The hydrophobic side chains at this site lie scattered along helices among lysines, arginines and glutamates, so a binder must cover a long nonpolar surface while accommodating the charges beside it. The target is V-type proton ATPase subunit G 1 from flowering plants (Mesangiospermae), and the binder is a two-helix protein of 64 residues. All structures and binding effects described here are inferred by computation, not observed.

Target sequence: MMYLGITKIARLKQAKEEAEKEIAEFRAQIEDAFKKKLAESSGDSGANVKRLEEETHHKIQHLEAESVMISNDVVQMLLRHVTTVKN

Starting binder: MSEEIVEKLVDKIVKPYEEAMQEILDKIDDGEIRSIYSEFDKLDLKKMREIYRKKFLKVMEEDN

Predicted structure:
């Protein structure tokens, strides 16, 4: 039971990393439009936008560390599902 | 069954991010700037869920 889950867990972790790479590529595609819209609206608010970007970055870095913990929760949920087979 | 597990996986990953972004949105005083951030946050969250779901479902369906 434990060995079946290990292989599946490894593939899920790889899939999560691949998904995050695609998400980053999507974000890069829309970044110019987003910043352009912000600059048009903010006028002279460049410092405020930069501060918001820094707060966003800091929160994302914190969530990435928590995402490792979330992956452990996912692992345990998957193992619970596999181990509920009645014997 | 695979779809149920995948949705739970996606929610576990995306929901904390969604909540953190909402906290940032709530701090934006300028309504127009907040609206622009909200628009891009919605596009981002939708894409995140779509991408995670697709990747995880593929793994769950490769069992045999």
């Amino acid at each position: 039971m434990m060995y079946l889950g290990i292989t599946k867990i490894a593939r899920l972790k790889q899939a999560k990393e691949e998904a995050e790479k695609e998400i980053a590529e999507f974000r890069a595609q829309i970044e110019d439009a987003f910043k352009k819209k912000l600059a048009e609206s903010s006028g002279d608010s460049g410092a405020n936008v930069k501060r918001l970007e820094e707060e966003t970055h800091h929160k994302i870095q914190h969530l990435e560390a928590e995402s490792v913990m979330i992956s452990n929760d996912v692992v345990q949920m998957l193992l619970r599902h596999v181990t509920t087979v009645k014997n | 069954m695979s779809e149920e597990i995948v949705e739970k996986l996606v929610d576990k990953i995306v929901k904390p991010y969604e909540e953190a972004m909402q906290e940032i949105l709530d701090k934006i005083d300028d309504g127009e700037i907040r609206s622009i951030y909200s628009e891009f946050d919605k596009l981002d969250l939708k894409k995140m869920r779509e991408i995670y779901r697709k990747k995880f479902l593929k793994v769950m369906e490769e069992d045999n």

Each step applies substitutions to the parent sequence, meaning the best design so far. Residues belong to the binder unless assigned to the target.

Our model suggests that I5L+M60E does not appreciably affect recognition of the target. In the first helix, Leu5 meets target Leu78 where isoleucine met target His81. Near the end of the second, Glu60 gives up methionine's packing on target Lys8 and Leu12. A new contact between Leu9 and target Leu78 may compensate.

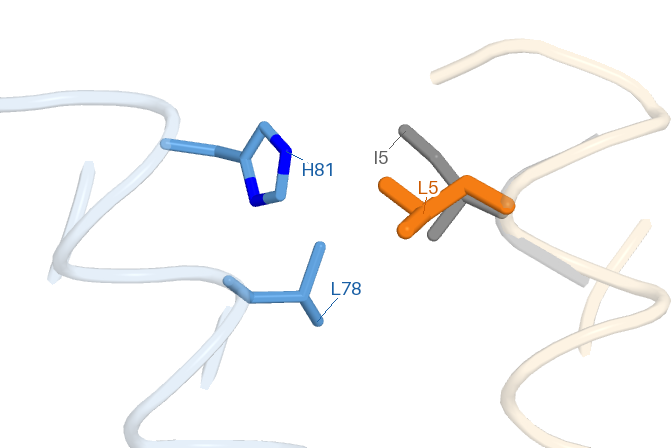
I5L beside target Leu78 and His81, with the old side chain gray, the new one orange and target residues blue. Here and below, any dashes link polar atoms that lie close in one sampled model; the text counts only contacts that most of the models share.

Model output for Y17F+K55L indicates essentially unaltered binding. Phe17 keeps target Ile60 and Leu63 but lacks the hydroxyl that bonded to target Arg27, while Leu55 forfeits a salt bridge to target Glu22. Both polar links appear dispensable.

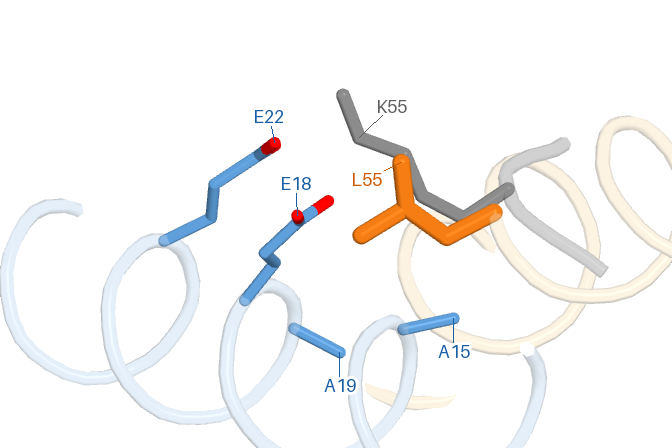
K55L beside target Ala15, Glu18, Ala19 and Glu22.

The I13V+I24A+F40I+K55L variant is expected to bind far more weakly than the parent sequence. No reliable pose emerges. Since K55L was tolerated earlier, suspicion falls on shrinking three hydrophobic side chains, including Ile24 against target Thr56 and Lys59, and Phe40 against target Ile30, Ala33 and Phe34.

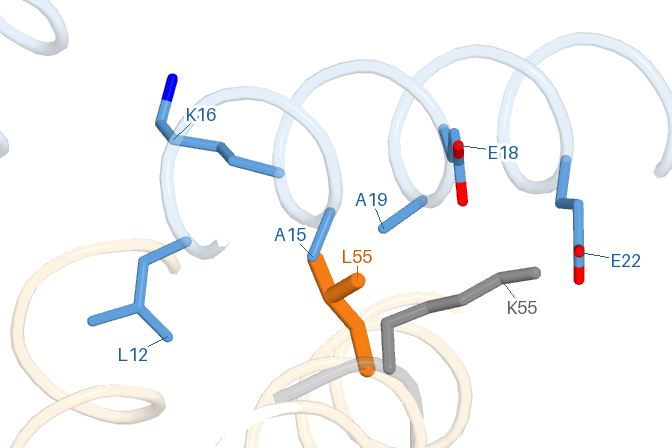
K55L, overlaid on the parent pose, near target Ala15, Glu18, Ala19 and Glu22.

Against the target, Y17W+I33D is predicted to perform on par with the parent sequence. Trp17 rests against target Arg27 instead of hydrogen bonding to it. Asp33 retains isoleucine's contact with target Leu38 and adds hydrogen bonds to target Ser41, Ser42 and Asn48, which may only repay the cost of desolvating a carboxylate.

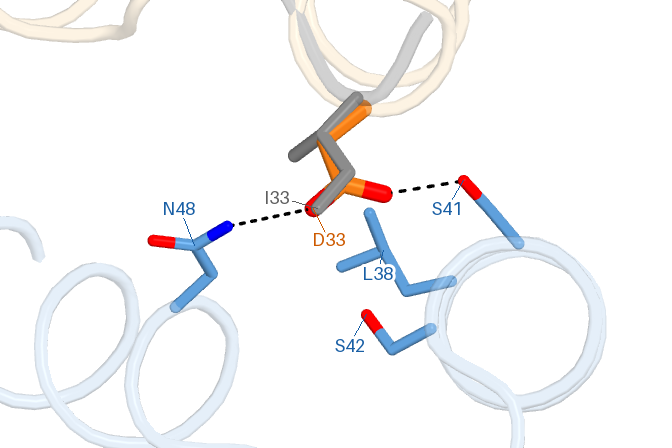
I33D beside target Leu38, Ser41, Ser42 and Asn48.

Our model suggests that E32Y+F56V hinders recognition of the target. Phe56 spans target Leu12, Ala15 and Lys16, whereas valine only grazes that leucine. The vacated space is a plausible cause, although Tyr32 also loses glutamate's hydrogen bond to target Ser41.

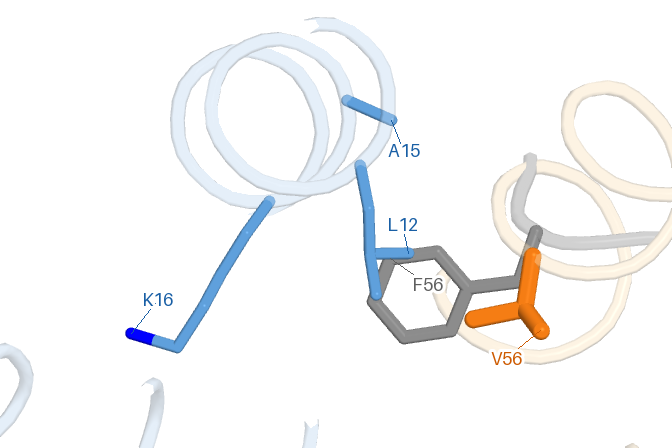
F56V beside target Leu12, Ala15 and Lys16.

For K12A+I13L+E32N+F40Y, the model returns about the same binding. Ala12 and Asn32 largely withdraw from target Val74 and Ser41, respectively, while Leu13 still meets target Lys16. Tyr40 loses target Ala33 but keeps target Ile30 and Phe34, suggesting that either aromatic ring serves.

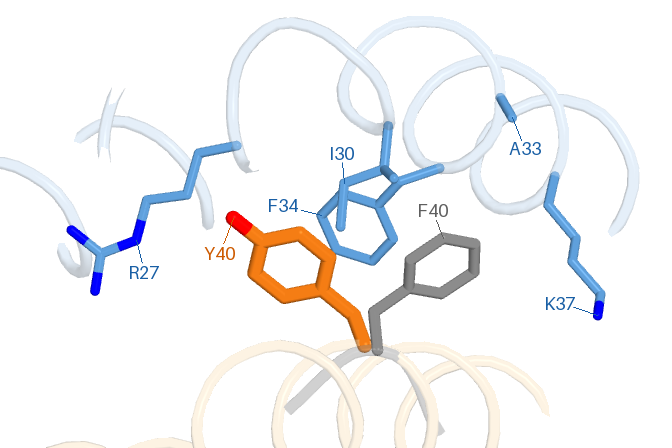
F40Y beside target Ile30, Ala33 and Phe34.

Far weaker binding than the parent's is predicted for Y17H+I36F+F40A+E62N. His17 preserves the hydrogen bond to target Arg27 but leaves target Ile60 and Leu63, and Ala40 scarcely reaches target Ile30. Phe36 loses target Leu38, and Asn62 the salt bridge to target Arg11. Reduced nonpolar coverage probably contributes, though no substitution is isolated.

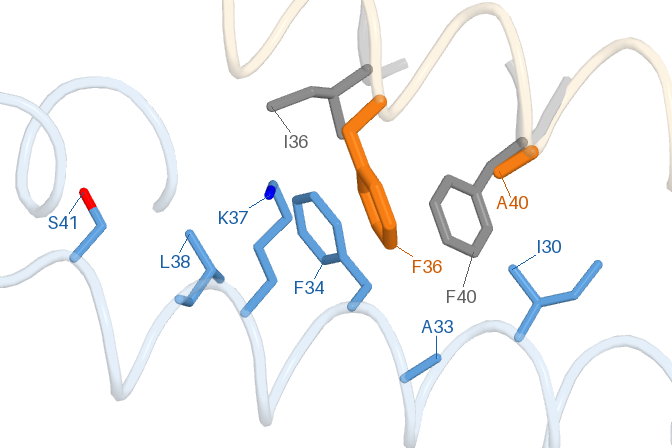
I36F+F40A beside target Ile30, Phe34, Lys37 and Leu38.

The L45V+I51T variant performs about as well as the parent sequence in the model. Position 45 makes no lasting target contact with either residue. Thr51, β-branched like isoleucine, keeps target Ala19, Glu22 and Ile23, so shape may matter more than polarity here.

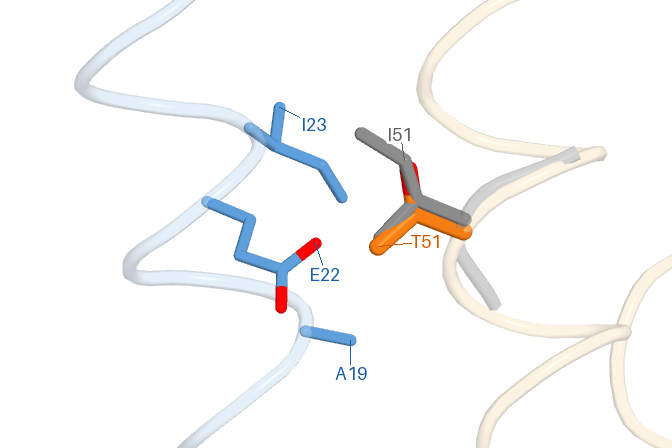
I51T beside target Ala19, Glu22 and Ile23.

Our model suggests that I13L+D29P+F40Y+L43Q leaves recognition much as it was. Leu13 adds target Ile70, and Tyr40 again covers target Ile30 and Phe34. Loop position 29 stays off the interface and position 43 at its fringe, which may explain their tolerance.

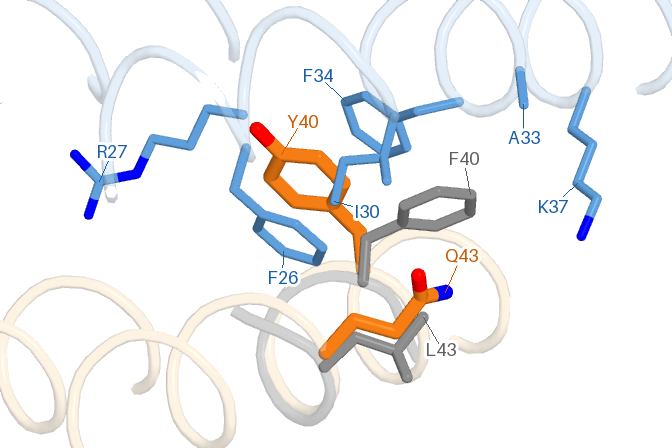
F40Y+L43Q beside target Phe26, Ile30 and Phe34.

Model output for L9K+V59P shows severely impaired binding, with no dependable pose. Lysine puts a charge where Leu9 met target Val74. Proline, lacking an amide hydrogen, may distort the helix where Val59 met target Arg11 and Leu12. Either could be responsible.

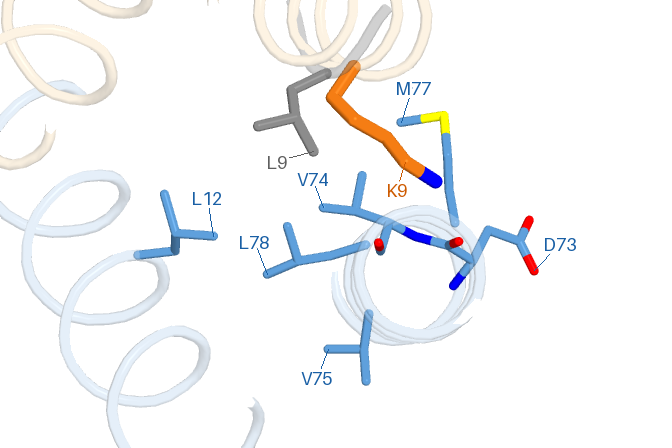
L9K, overlaid on the parent pose, near target Leu12, Val74, Met77 and Leu78.

The K8E+L9I+F40Y+D44M variant is expected to bind on par with the parent sequence. Glu8 still touches target Met77, which Ile9 now also reaches. Alongside Tyr40, Met44 trades aspartate's salt bridge to target Arg27 for broader packing on target Phe26, Arg27 and Ile30. The starting binder remains the parent.

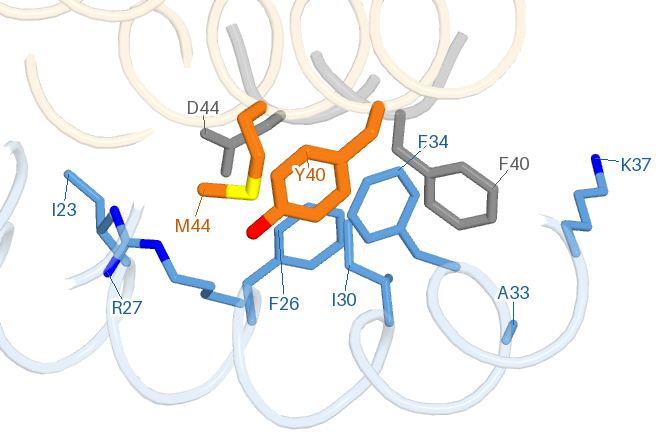
F40Y+D44M beside target Phe26, Arg27, Ile30 and Phe34.

Against the target, K12N+Y37K is predicted to outperform the parent sequence. Where Lys12 lay against target Val74, the short amide of Asn12 hydrogen bonds to target Ser71 and the backbone of target Met69, in a loop whose polar groups are presumably accessible. Nearby, Lys8 gains a salt bridge to target Asp73. Binder Lys37 keeps target Phe34 but loses tyrosine's contacts with target Leu38 and Leu52. The new polar links may explain the gain, but the substitutions are not tested separately. Both are carried forward in the new parent sequence.

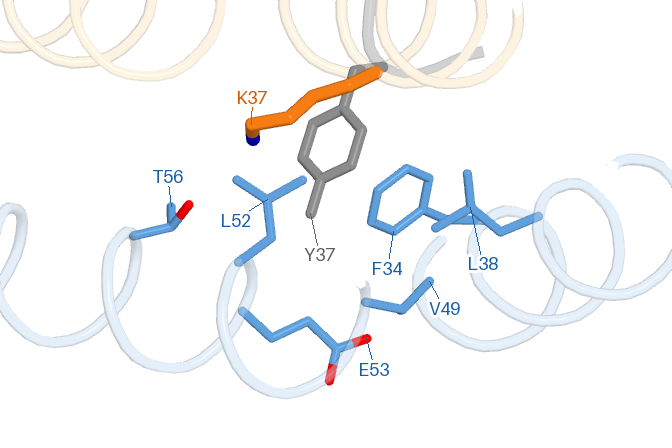
Y37K beside target Phe34, Leu38, Leu52 and Thr56.

Our model suggests that L9M+I51V makes little difference to recognition. Met9 keeps the contacts that leucine now makes with target Leu12, Met69 and Val74, and Val51 keeps target Ala19, Glu22 and Ile23, as befits conservative replacements.

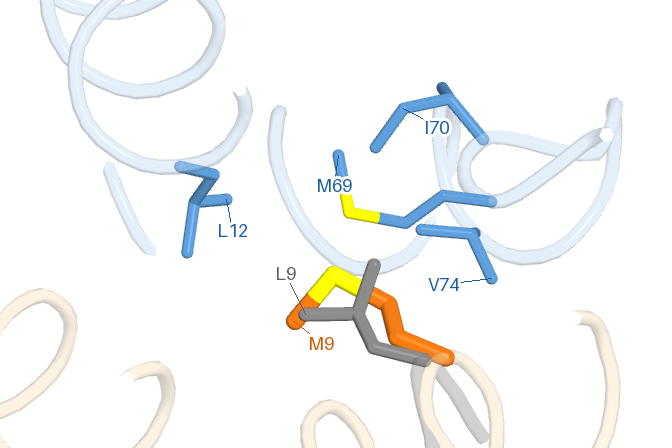
L9M beside target Leu12, Met69, Ile70 and Val74.

For I13E+Y52Q+F56E+M60W, the model reports greatly impaired binding and cannot place the binder with confidence. Ile13 and Phe56 both contacted target Lys16 and Met69, so two carboxylates probably disrupt a shared hydrophobic cluster. Removing the Tyr52 ring and enlarging Met60 may add to the damage.

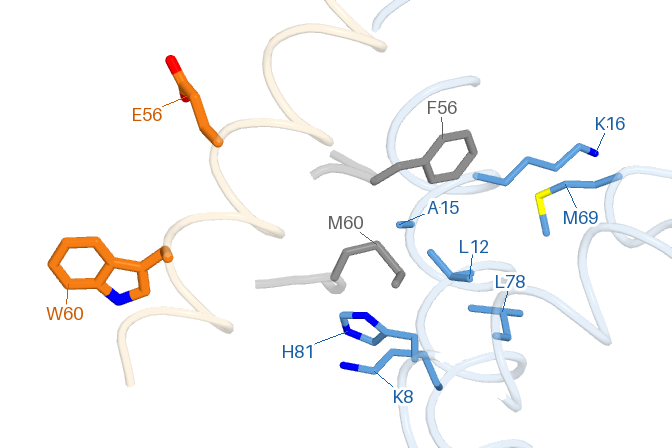
F56E+M60W, overlaid on the parent pose, near target Leu12, Lys16, Met69 and Leu78.

The E23M+D44E+Y52R+F56P variant is expected to bind much more weakly than the parent sequence. Without a trustworthy pose, only the old contacts offer clues. Met23 cannot keep the salt bridge to target Lys59, two rings that covered the target from Leu12 to Ile23 disappear, and proline may bend the second helix.

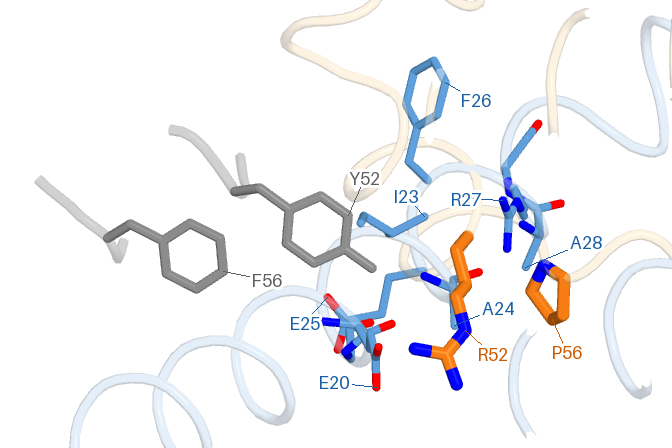
Y52R+F56P, overlaid on the parent pose, with target Glu20, Ile23, Phe26 and Arg27.

Against the target, F40Y+D44M is computed to match the parent sequence. Tyr40 preserves phenylalanine's contacts, while Met44 gains target Phe26 at the expense of the salt bridge to target Arg27. Leu43 reaches target Ile30, but Asn12 loses its backbone hydrogen bond and Lys8 its salt bridge, so gains and losses may cancel.

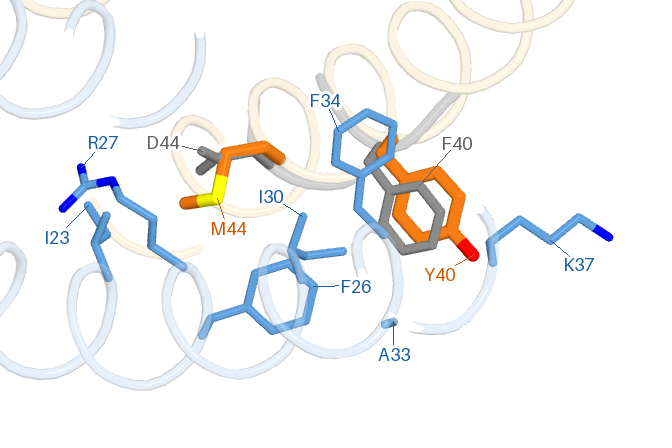
F40Y+D44M near target Phe26, Arg27, Ile30, Ala33 and Phe34.

Our model suggests that K37E+F40S+D44P+Y52R strongly hinders recognition. No convincing complex is found. Likely reasons include a proline in mid-helix and the removal of rings from target Phe34 and Ile23, while the effect of the charge reversal cannot be separated.

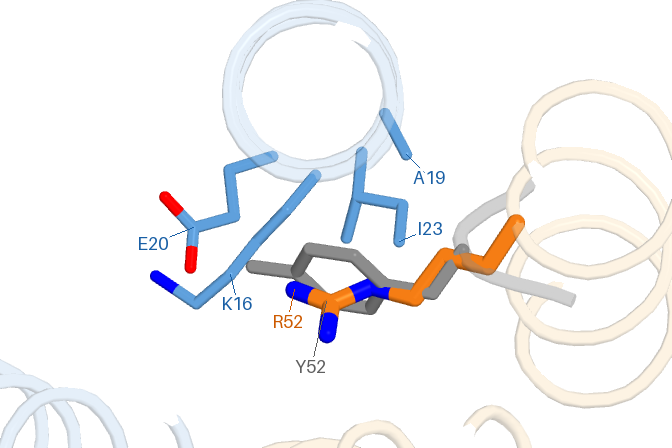
Y52R beside target Lys16, Ala19, Glu20 and Ile23.

Model output for L9M+L25I+F40Y+D44M indicates improved binding, and all four substitutions are kept. Met9 preserves leucine's contacts, Tyr40 adds target Lys37, and Met44 replaces the salt bridge with packing across target Phe26, Arg27 and Ile30. Met21 and Leu43 also gain target Thr56 and Ile30, respectively. Wider nonpolar coverage may be the reason, yet F40Y+D44M alone was neutral, as was L9M with I51V. Ile25 has no persistent target contact, so the contacts do not fully explain why this combination succeeds.

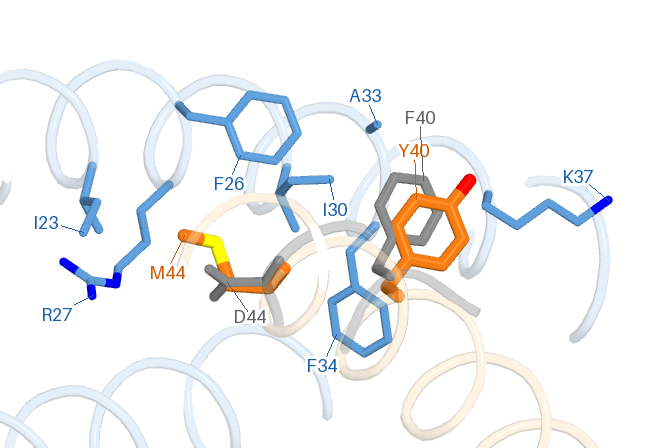
F40Y+D44M with target Phe26, Arg27, Ile30, Phe34 and Lys37.

The best design overall carries L9M+K12N+L25I+Y37K+F40Y+D44M and is predicted to bind far better than the starting binder, with a confidently modelled interface.

Final binder: MSEEIVEKMVDNIVKPYEEAMQEIIDKIDDGEIRSIKSEYDKLMLKKMREIYRKKFLKVMEEDN

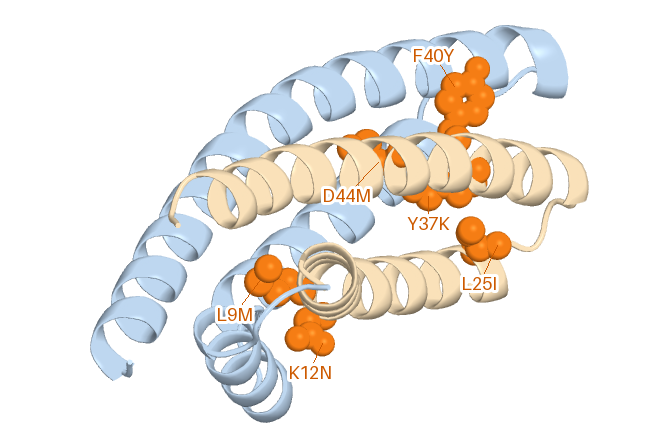
The final complex, with the target pale blue, the binder pale orange and the side chains that differ from the start as orange spheres.

The predictions favor a continuous hydrophobic face on two intact helices. Aromatic residues appear to anchor it: phenylalanine or tyrosine at position 40 against target Ile30 and Phe34, Tyr52 against target Ala19 and Ile23, and Phe56 against target Leu12, Ala15 and Lys16. Nonpolar side chains at positions 9, 13 and 24 and a large aromatic at 17 extend this face, as does methionine at 44 in the final combination. The target loop at Met69 and Ser71 seems to suit a short hydrogen-bonding residue, Asn12, favored together with binder Lys37.

By contrast, the salt bridges from positions 44 and 55 appear expendable, and position 51 accepts smaller β-branched residues. With the caveat that every unfavorable variant carries several substitutions, the predictions argue against shrinking the aromatic anchors, placing charges at positions 9, 13, 52 or 56, and introducing proline into the second helix.